Client: My target is Protein yippee-like, from Saliceae: MGRLFLVDLEGSSYSCKHCRTPLALKDDIISKYFCSRNSRAYLFYNVENVTFGPKEDRMMITGKHTVADIYCVVCGSILGWKYIYAYVKAHKYKEGWFVIERCKVLNPAGTPYEANQEVQVGQQTPNGQETWMAQEAQAGGGIDVDNA

My starting design is a 74-residue minibinder: NRARRLIRKLVAMVDRLQAKGRTREAARLGEKTYEARRRPSLQQRLLRRFPVDDEDEEELPDEDADEILEILRQ

This is the structural model for those sequences.
């Protein structure tokens, strides 16, 4: 069939910021404490309505992984990545799961995450915001490094 | 379902242990979380000790990490 086929998601979902294509259910969130180099990101059990880029080895803060970038099937916007393989045993639990950068989506209420809330300077004191990137990177977040 | 919720709680514990600098424990729990994802018998052993049958979203206490690791080792 030459037509684009979209999967319907039943429930509260995140959608592509550009074209509003449904991507992932809120109930499929595993962690909200992941990150890419420039954005907070969410780890999901499952993501629909995406295409995959080539499988690439990348050296992330949490070690070497094979990942495939994921793109909105409708508009082609890059959304995040899928973990294909983890070379470090401590991180294999992420294999098969998806990361979506939250700046690329609308939340279930249809509201975008603004760029000025992605990079916040100043939460220094109560388990401050500045340490969450390092925490998420250690716990399984990925920093996209161009060369593996 | 209860198994997915259990796995989510284990991932949250990995995150917290890492944030506290308990990196060796976090690494061990990550490895065992992978095993638990793939083995229903381990899931059931954990669910028997740490039930997740209702919508109560209470996290697993960090102090239980050694017991969780012991259950997952068996």
């Amino acid at each position: 069939m030459g037509r684009l086929f979209l999967v319907d998601l039943e429930g509260s979902s995140y959608s592509c910021k550009h074209c509003r294509t449904p991507l992932a259910l809120k109930d499929d969130i595993i962690s909200k404490y992941f990150c890419s180099r420039n954005s907070r990101a969410y780890l999901f059990y499952n993501v629909e309505n995406v295409t995959f880029g080539p499988k690439e080895d990348r050296m992330m803060i949490t070690g070497k992984h094979t990942v495939a970038d994921i793109y909105c099937v409708v508009c082609g916007s890059i959304l995040g990545w899928k973990y294909i393989y983890a070379y470090v045993k401590a991180h294999k639990y992420k294999e098969g799961w998806f990361v979506i950068e939250r700046c690329k989506v609308l939340n279930p209420a249809g509201t975008p995450y603004e760029a000025n809330q992605e990079v916040q300077v100043g939460q220094q004191t109560p388990n401050g915001q500045e340490t969450w990137m390092a925490q998420e990177a250690q716990a399984g977040g990925g920093i996209d490094v161009d060369n593996a | 379902n209860r198994a997915r919720r259990l796995i989510r709680k284990l991932v949250a514990m990995v995150d917290r242990l890492q944030a506290k600098g308990r990196t060796r424990e976090a690494a061990r729990l990550g490895e065992k979380t992978y095993e638990a994802r793939r083995r229903p018998s381990l899931q059931q052993r954990l669910l028997r000790r740490f039930p997740v049958d209702d919508e109560d979203e209470e996290e697993l206490p960090d102090e239980d990490a050694d017991e969780i690791l012991e259950i997952l080792r068996q």

How does it sit?

Consultant: All structures and outcomes here come from computed predictions of the interface, with nothing measured in a lab. On the binder's first helix, I7, R8 and V11 cover a hydrophobic patch of target I30, Y93 and W97. On the second, T33, Y34 and R37 gather around target Y93. Binder R4, in the opening loop, reaches target D28 and Y45.

Client: What happens with I7Y, Q18T and Y34E?

Consultant: I7 rests on target W97, Q18 grazes target Q138, and Y34 lies against target K92 and Y93 while hydrogen-bonding to E95. The mutant scores far below the starting design and has no reliable pose. Tyrosine might crowd target W97, or glutamate repel target E95, but these effects cannot be separated.

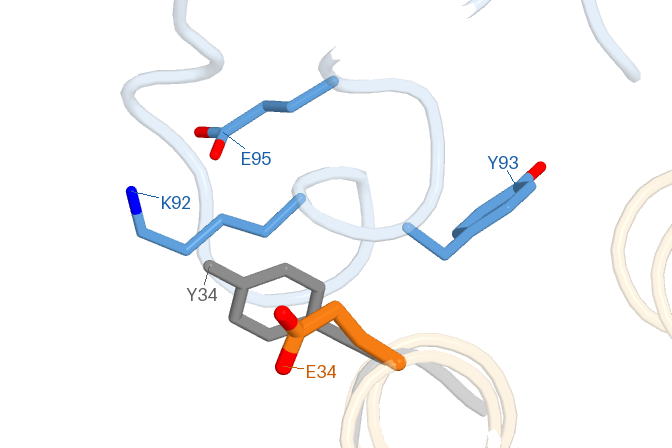
Y34E beside target K92, Y93 and E95, with the old side chain gray, the new one orange and target residues blue. Each close-up shows one of several predicted models, with close polar atoms joined by dashes; only those that persist from model to model count as bonds in the text.

Client: And R8V, Q18L and R37Y?

Consultant: R8 touches target I30, and Q18 is peripheral. R37 leans on target Y93 and W97 and hydrogen-bonds to the target backbone at Y93 and E95. The predicted loss is large, with no convincing placement. A rigid ring may fit poorly at 37, though no mutation is isolated.

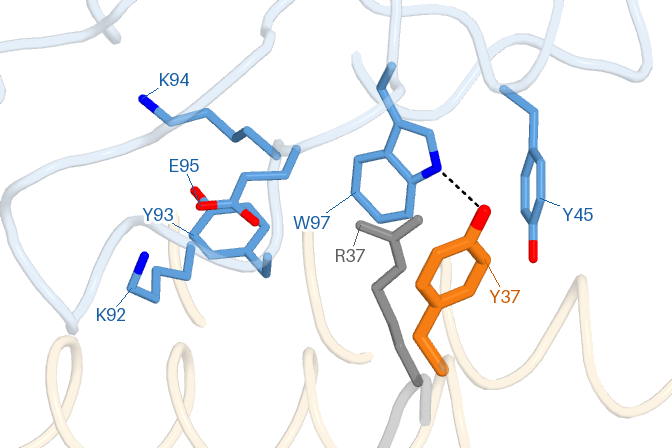
R37Y with target Y93, E95 and W97.

Client: What about R4E alone?

Consultant: R4 forms a salt bridge with target D28 and meets target Y45 through packing and a backbone hydrogen bond. The mutation is predicted to be deleterious. E4 still touches that tyrosine but loses both polar interactions, and its negative charge probably repels nearby target D28.

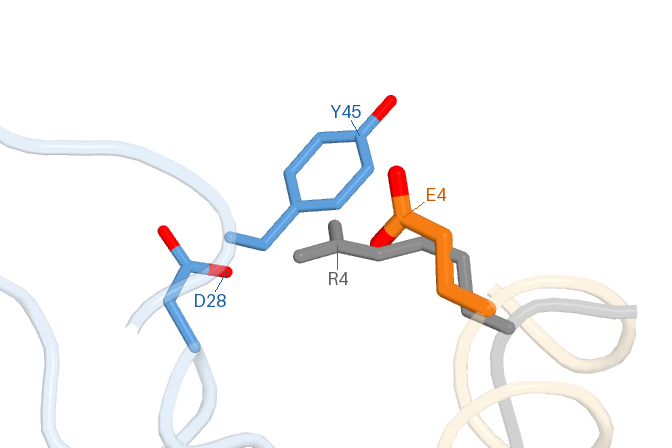
R4E with target D28 and Y45.

Client: How does G30F fare?

Consultant: G30, in the second helix, just brushes target A90 and Y93. The mutant is far inferior by the score and cannot be placed confidently. The helix probably passes too close to the target to accommodate a phenyl ring.

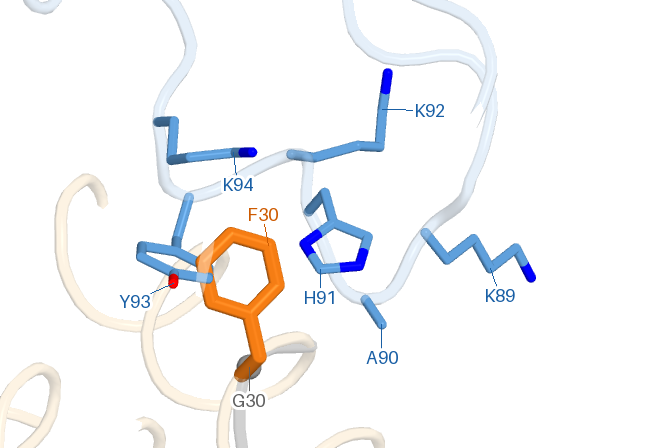
G30F laid onto the parent's pose, near target A90 and Y93.

Client: What does D15E do?

Consultant: D15, on the first helix, hydrogen-bonds to target S31. This is a predicted gain, and the mutant becomes the parent. E15 makes the same bond. Its extra methylene might ease the reach, but the contacts alone do not explain the gain.

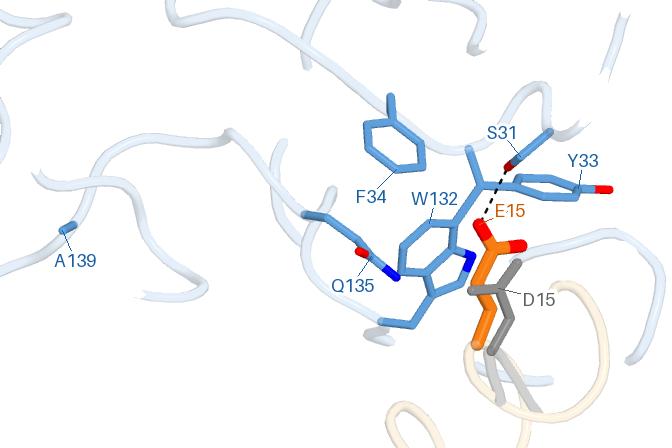
D15E with target S31, Y33 and F34.

Client: Suppose it also gets R8I, V14Y and R37I?

Consultant: R8 lies on target I30, V14 on target Y93, and R37 bonds to the target backbone. This mutant scores far below the parent. All three replacements keep their packing partners, and Y14 adds a hydrogen bond to target H91. However, the bonds from 37 disappear, as does binder R4's backbone bond to target Y45. The new shapes may seat the helices less well.

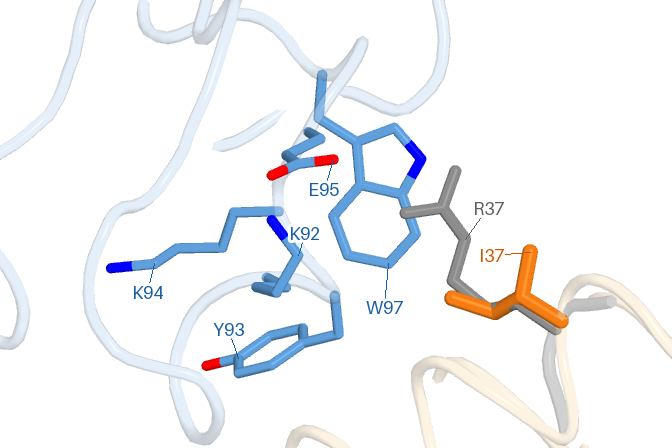
R37I with target Y93, E95 and W97.

Client: How about R4P, R8V and R73A?

Consultant: R4 engages target D28 and Y45, R8 meets target I30, and R73, in the fourth helix, has no lasting contact. The combination is predicted to be beneficial and becomes the parent, retaining E15. P4 and V8 still rest on target Y45 and I30, respectively, but the pose shifts. Binder A3 now touches target Y45 and makes a backbone hydrogen bond to target D28, while binder R5 bonds to the backbone of target D27. Proline may shape the loop so that these contacts offset the lost salt bridge, though the credit belongs to the set.

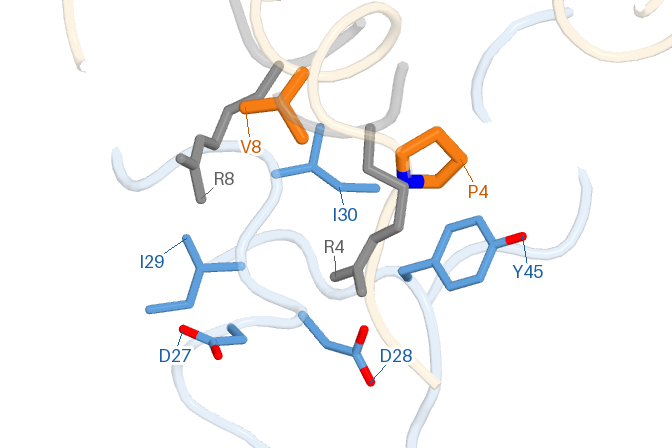
R8V and R4P with target D27, D28, I30 and Y45.

Client: What follows from Q44E, D53T and I71M?

Consultant: They lie in the third helix, a loop and the fourth helix, none in steady contact with the target. The result is a predicted loss. The replacements make no steady contact either, yet binder R37 stops packing against target Y93. The cause is unclear and presumably indirect.

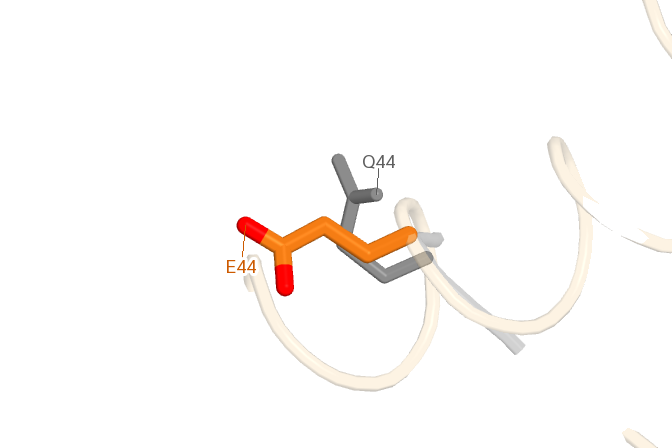
Q44E, with no target residue close enough to draw.

Client: And I7R?

Consultant: I7 sits against target W97. The mutation is predicted to be strongly deleterious, leaving no dependable pose. A long, charged side chain is probably a poor substitute for compact hydrophobic packing on that indole ring.

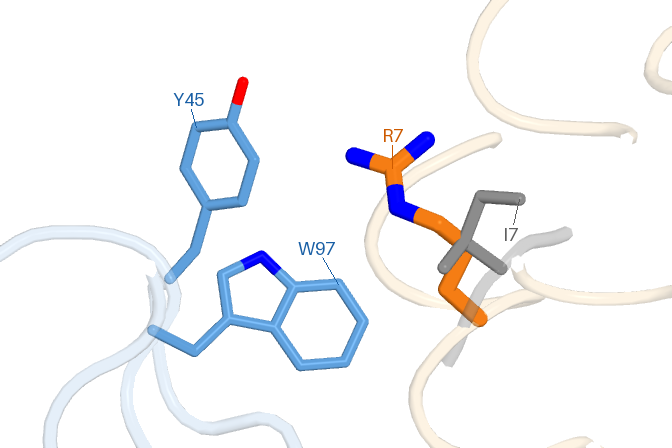
I7R with target Y45 and W97.

Client: What of A3F, V11A and Y34Q?

Consultant: A3 nestles against target D28 and Y45, V11 spans target I30, Y93 and W97, and Y34 engages target K92, Y93 and E95. By the score, the mutant is far inferior, and its placement is uncertain. Phenylalanine could crowd the loop, while alanine and glutamine remove hydrophobic surface. Any of them could contribute.

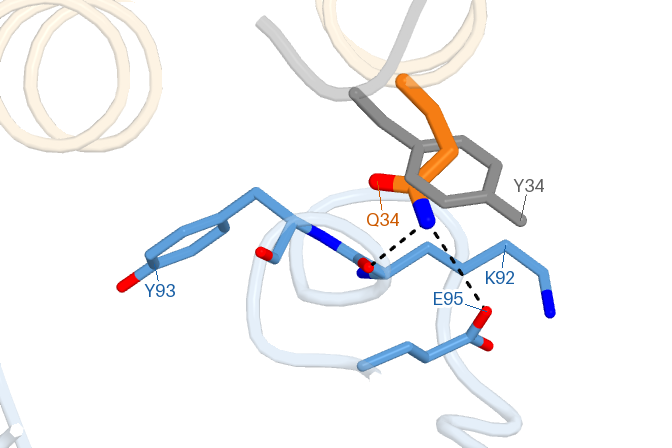
Y34Q with target K92, Y93 and E95.

Client: Where do E15Q, Q18E and R37A lead?

Consultant: E15 bonds to target S31, Q18 now has no steady partner, and R37 contacts target Y93, E95 and W97. The mutant scores below the parent. In a shifted pose, Q15 keeps its bond and adds one to the backbone of target Y33. E18 only skims target H91, A37 scarcely reaches target W97, and binder Y34 loses its bond to target E95. Reduced packing at 37 plausibly outweighs the added bond.

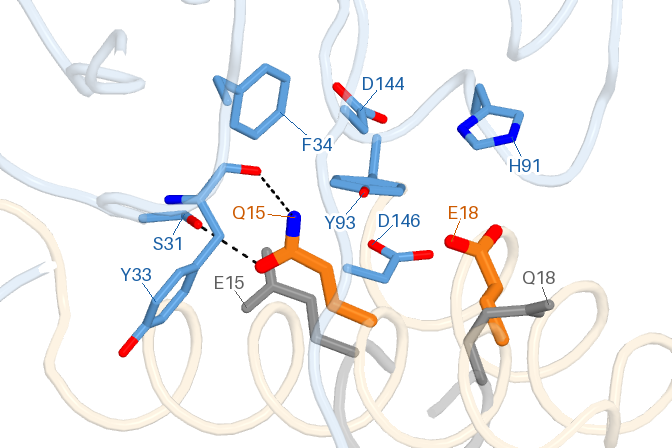
E15Q and Q18E with target S31, Y33 and H91.

Client: What about A3V, I7M and Y34F?

Consultant: A3 adjoins target D28 and Y45, I7 meets target W97, and Y34 bonds to target E95. There is a large predicted loss, and no trustworthy pose emerges. The mutations look mild, so exact shape may matter at 3 or 7, but the missing hydroxyl at 34 could also play a part.

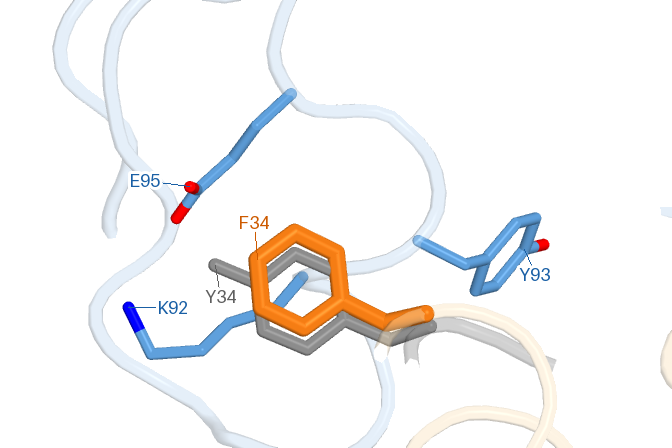
Y34F with target K92, Y93 and E95.

Client: What if E15D restores the aspartate?

Consultant: E15 holds the hydrogen bond to target S31. The reversal is predicted to be neutral, and the parent keeps E15. D15 makes that bond too, although binder V8 loses touch with target I30. Glutamate's earlier advantage apparently depends on the surrounding sequence or pose.

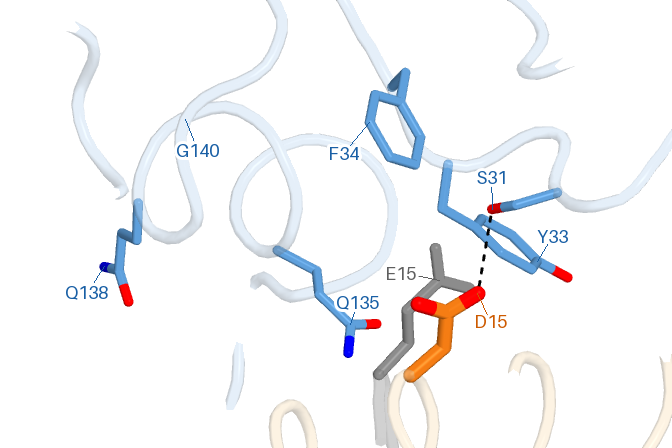
E15D with target S31, Y33 and F34.

Client: And L6I, Y34F and R37L together?

Consultant: L6, in the first helix, has no regular target partner, whereas Y34 and R37 both pack and hydrogen-bond around target Y93 and E95. The mutant scores about level with the parent, which stays. I6 remains unengaged, the pose moves, and binder A3 loses its backbone bond to target D28. F34 and L37 give up their hydrogen bonds but keep their packing, suggesting that nonpolar contact supplies much of what these positions offer.

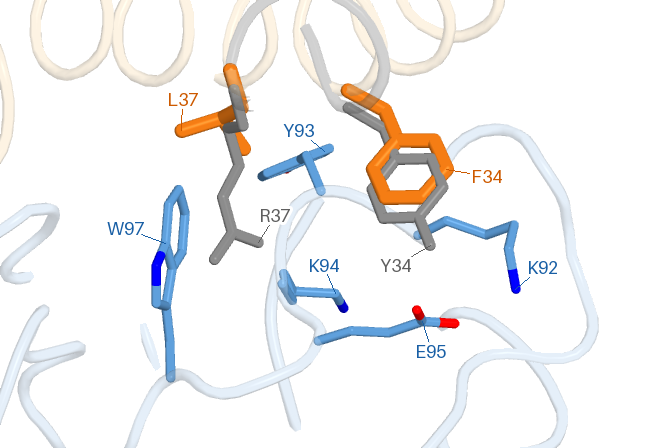
R37L and Y34F with target K92, Y93, E95 and W97.

Client: How does Q18Y compare?

Consultant: Q18, on the first helix, lacks a stable contact. The score is essentially unchanged, so the mutation is not kept. Y18 reaches target H91 and W132, but this extra aromatic contact at the rim seems to add little.

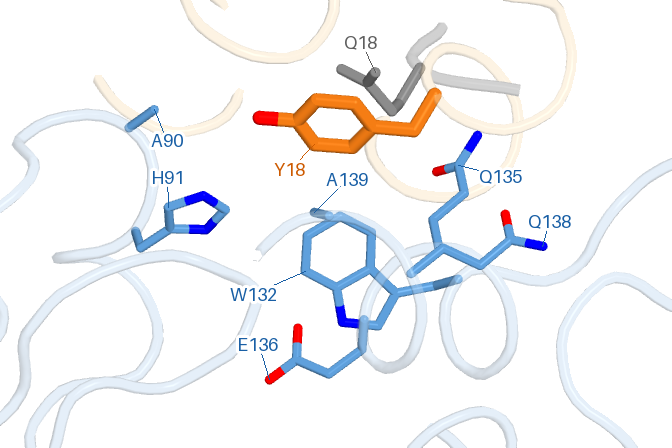
Q18Y with target H91 and W132.

Client: What comes of Q18I, A27G and Y34F?

Consultant: Q18 is unengaged, A27 lightly touches target A90, and Y34 contacts target K92, Y93 and E95. This mutant scores far below the parent. I18 grazes target A148, G27 still brushes target A90, and F34 packs against the same three residues without the hydrogen bond. Binder R37 loses its packing on target Y93. Glycine may loosen the second helix, though its effect is not isolated.

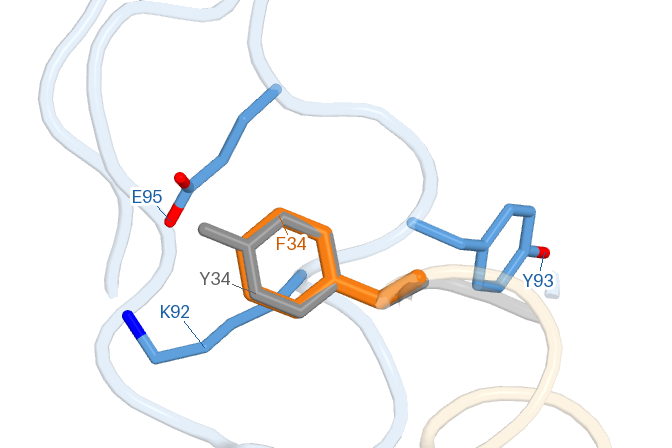
Y34F beside target K92, Y93 and E95.

Client: Which design is best overall?

Consultant: The one carrying R4P, R8V, D15E and R73A, which scores far above the start and has a confidently predicted interface: NRAPRLIVKLVAMVERLQAKGRTREAARLGEKTYEARRRPSLQQRLLRRFPVDDEDEEELPDEDADEILEILAQ

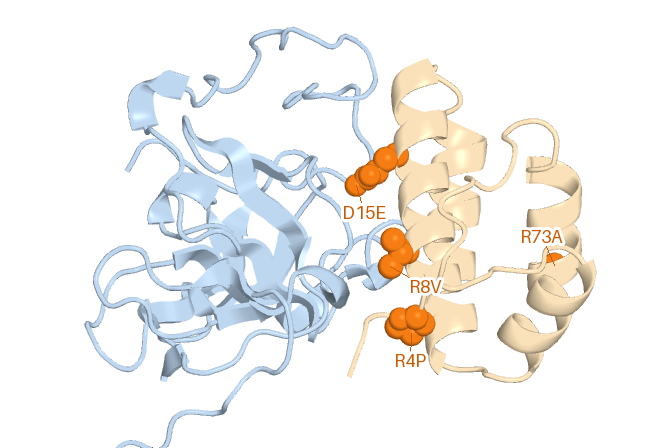
The whole final complex, with the target pale blue, the binder pale orange and side chains that differ from the start as orange spheres.

Client: So what does this target want from a binder?

Consultant: The predictions favor compact hydrophobic side chains at binder 7, 8, 11 and 14, covering target I30, Y93 and W97. They favor an aromatic ring at 34 and a side chain at 37 long enough to pack against target Y93 and W97. Tyrosine and arginine add hydrogen bonds there, although phenylalanine and leucine are tolerated in one combination. At the edges, they favor a hydrogen-bond partner for target S31 at binder 15, where either acid serves in the final design, and a loop with A3 and P4 against target Y45.

They argue against negative charge at binder 4, arginine at 7 and bulk at 30. Less certainly, because those mutations come in groups, they discourage shrinking 11 or 37 and putting glycine at 27. Extra contacts at the rim do not by themselves promise stronger predicted binding.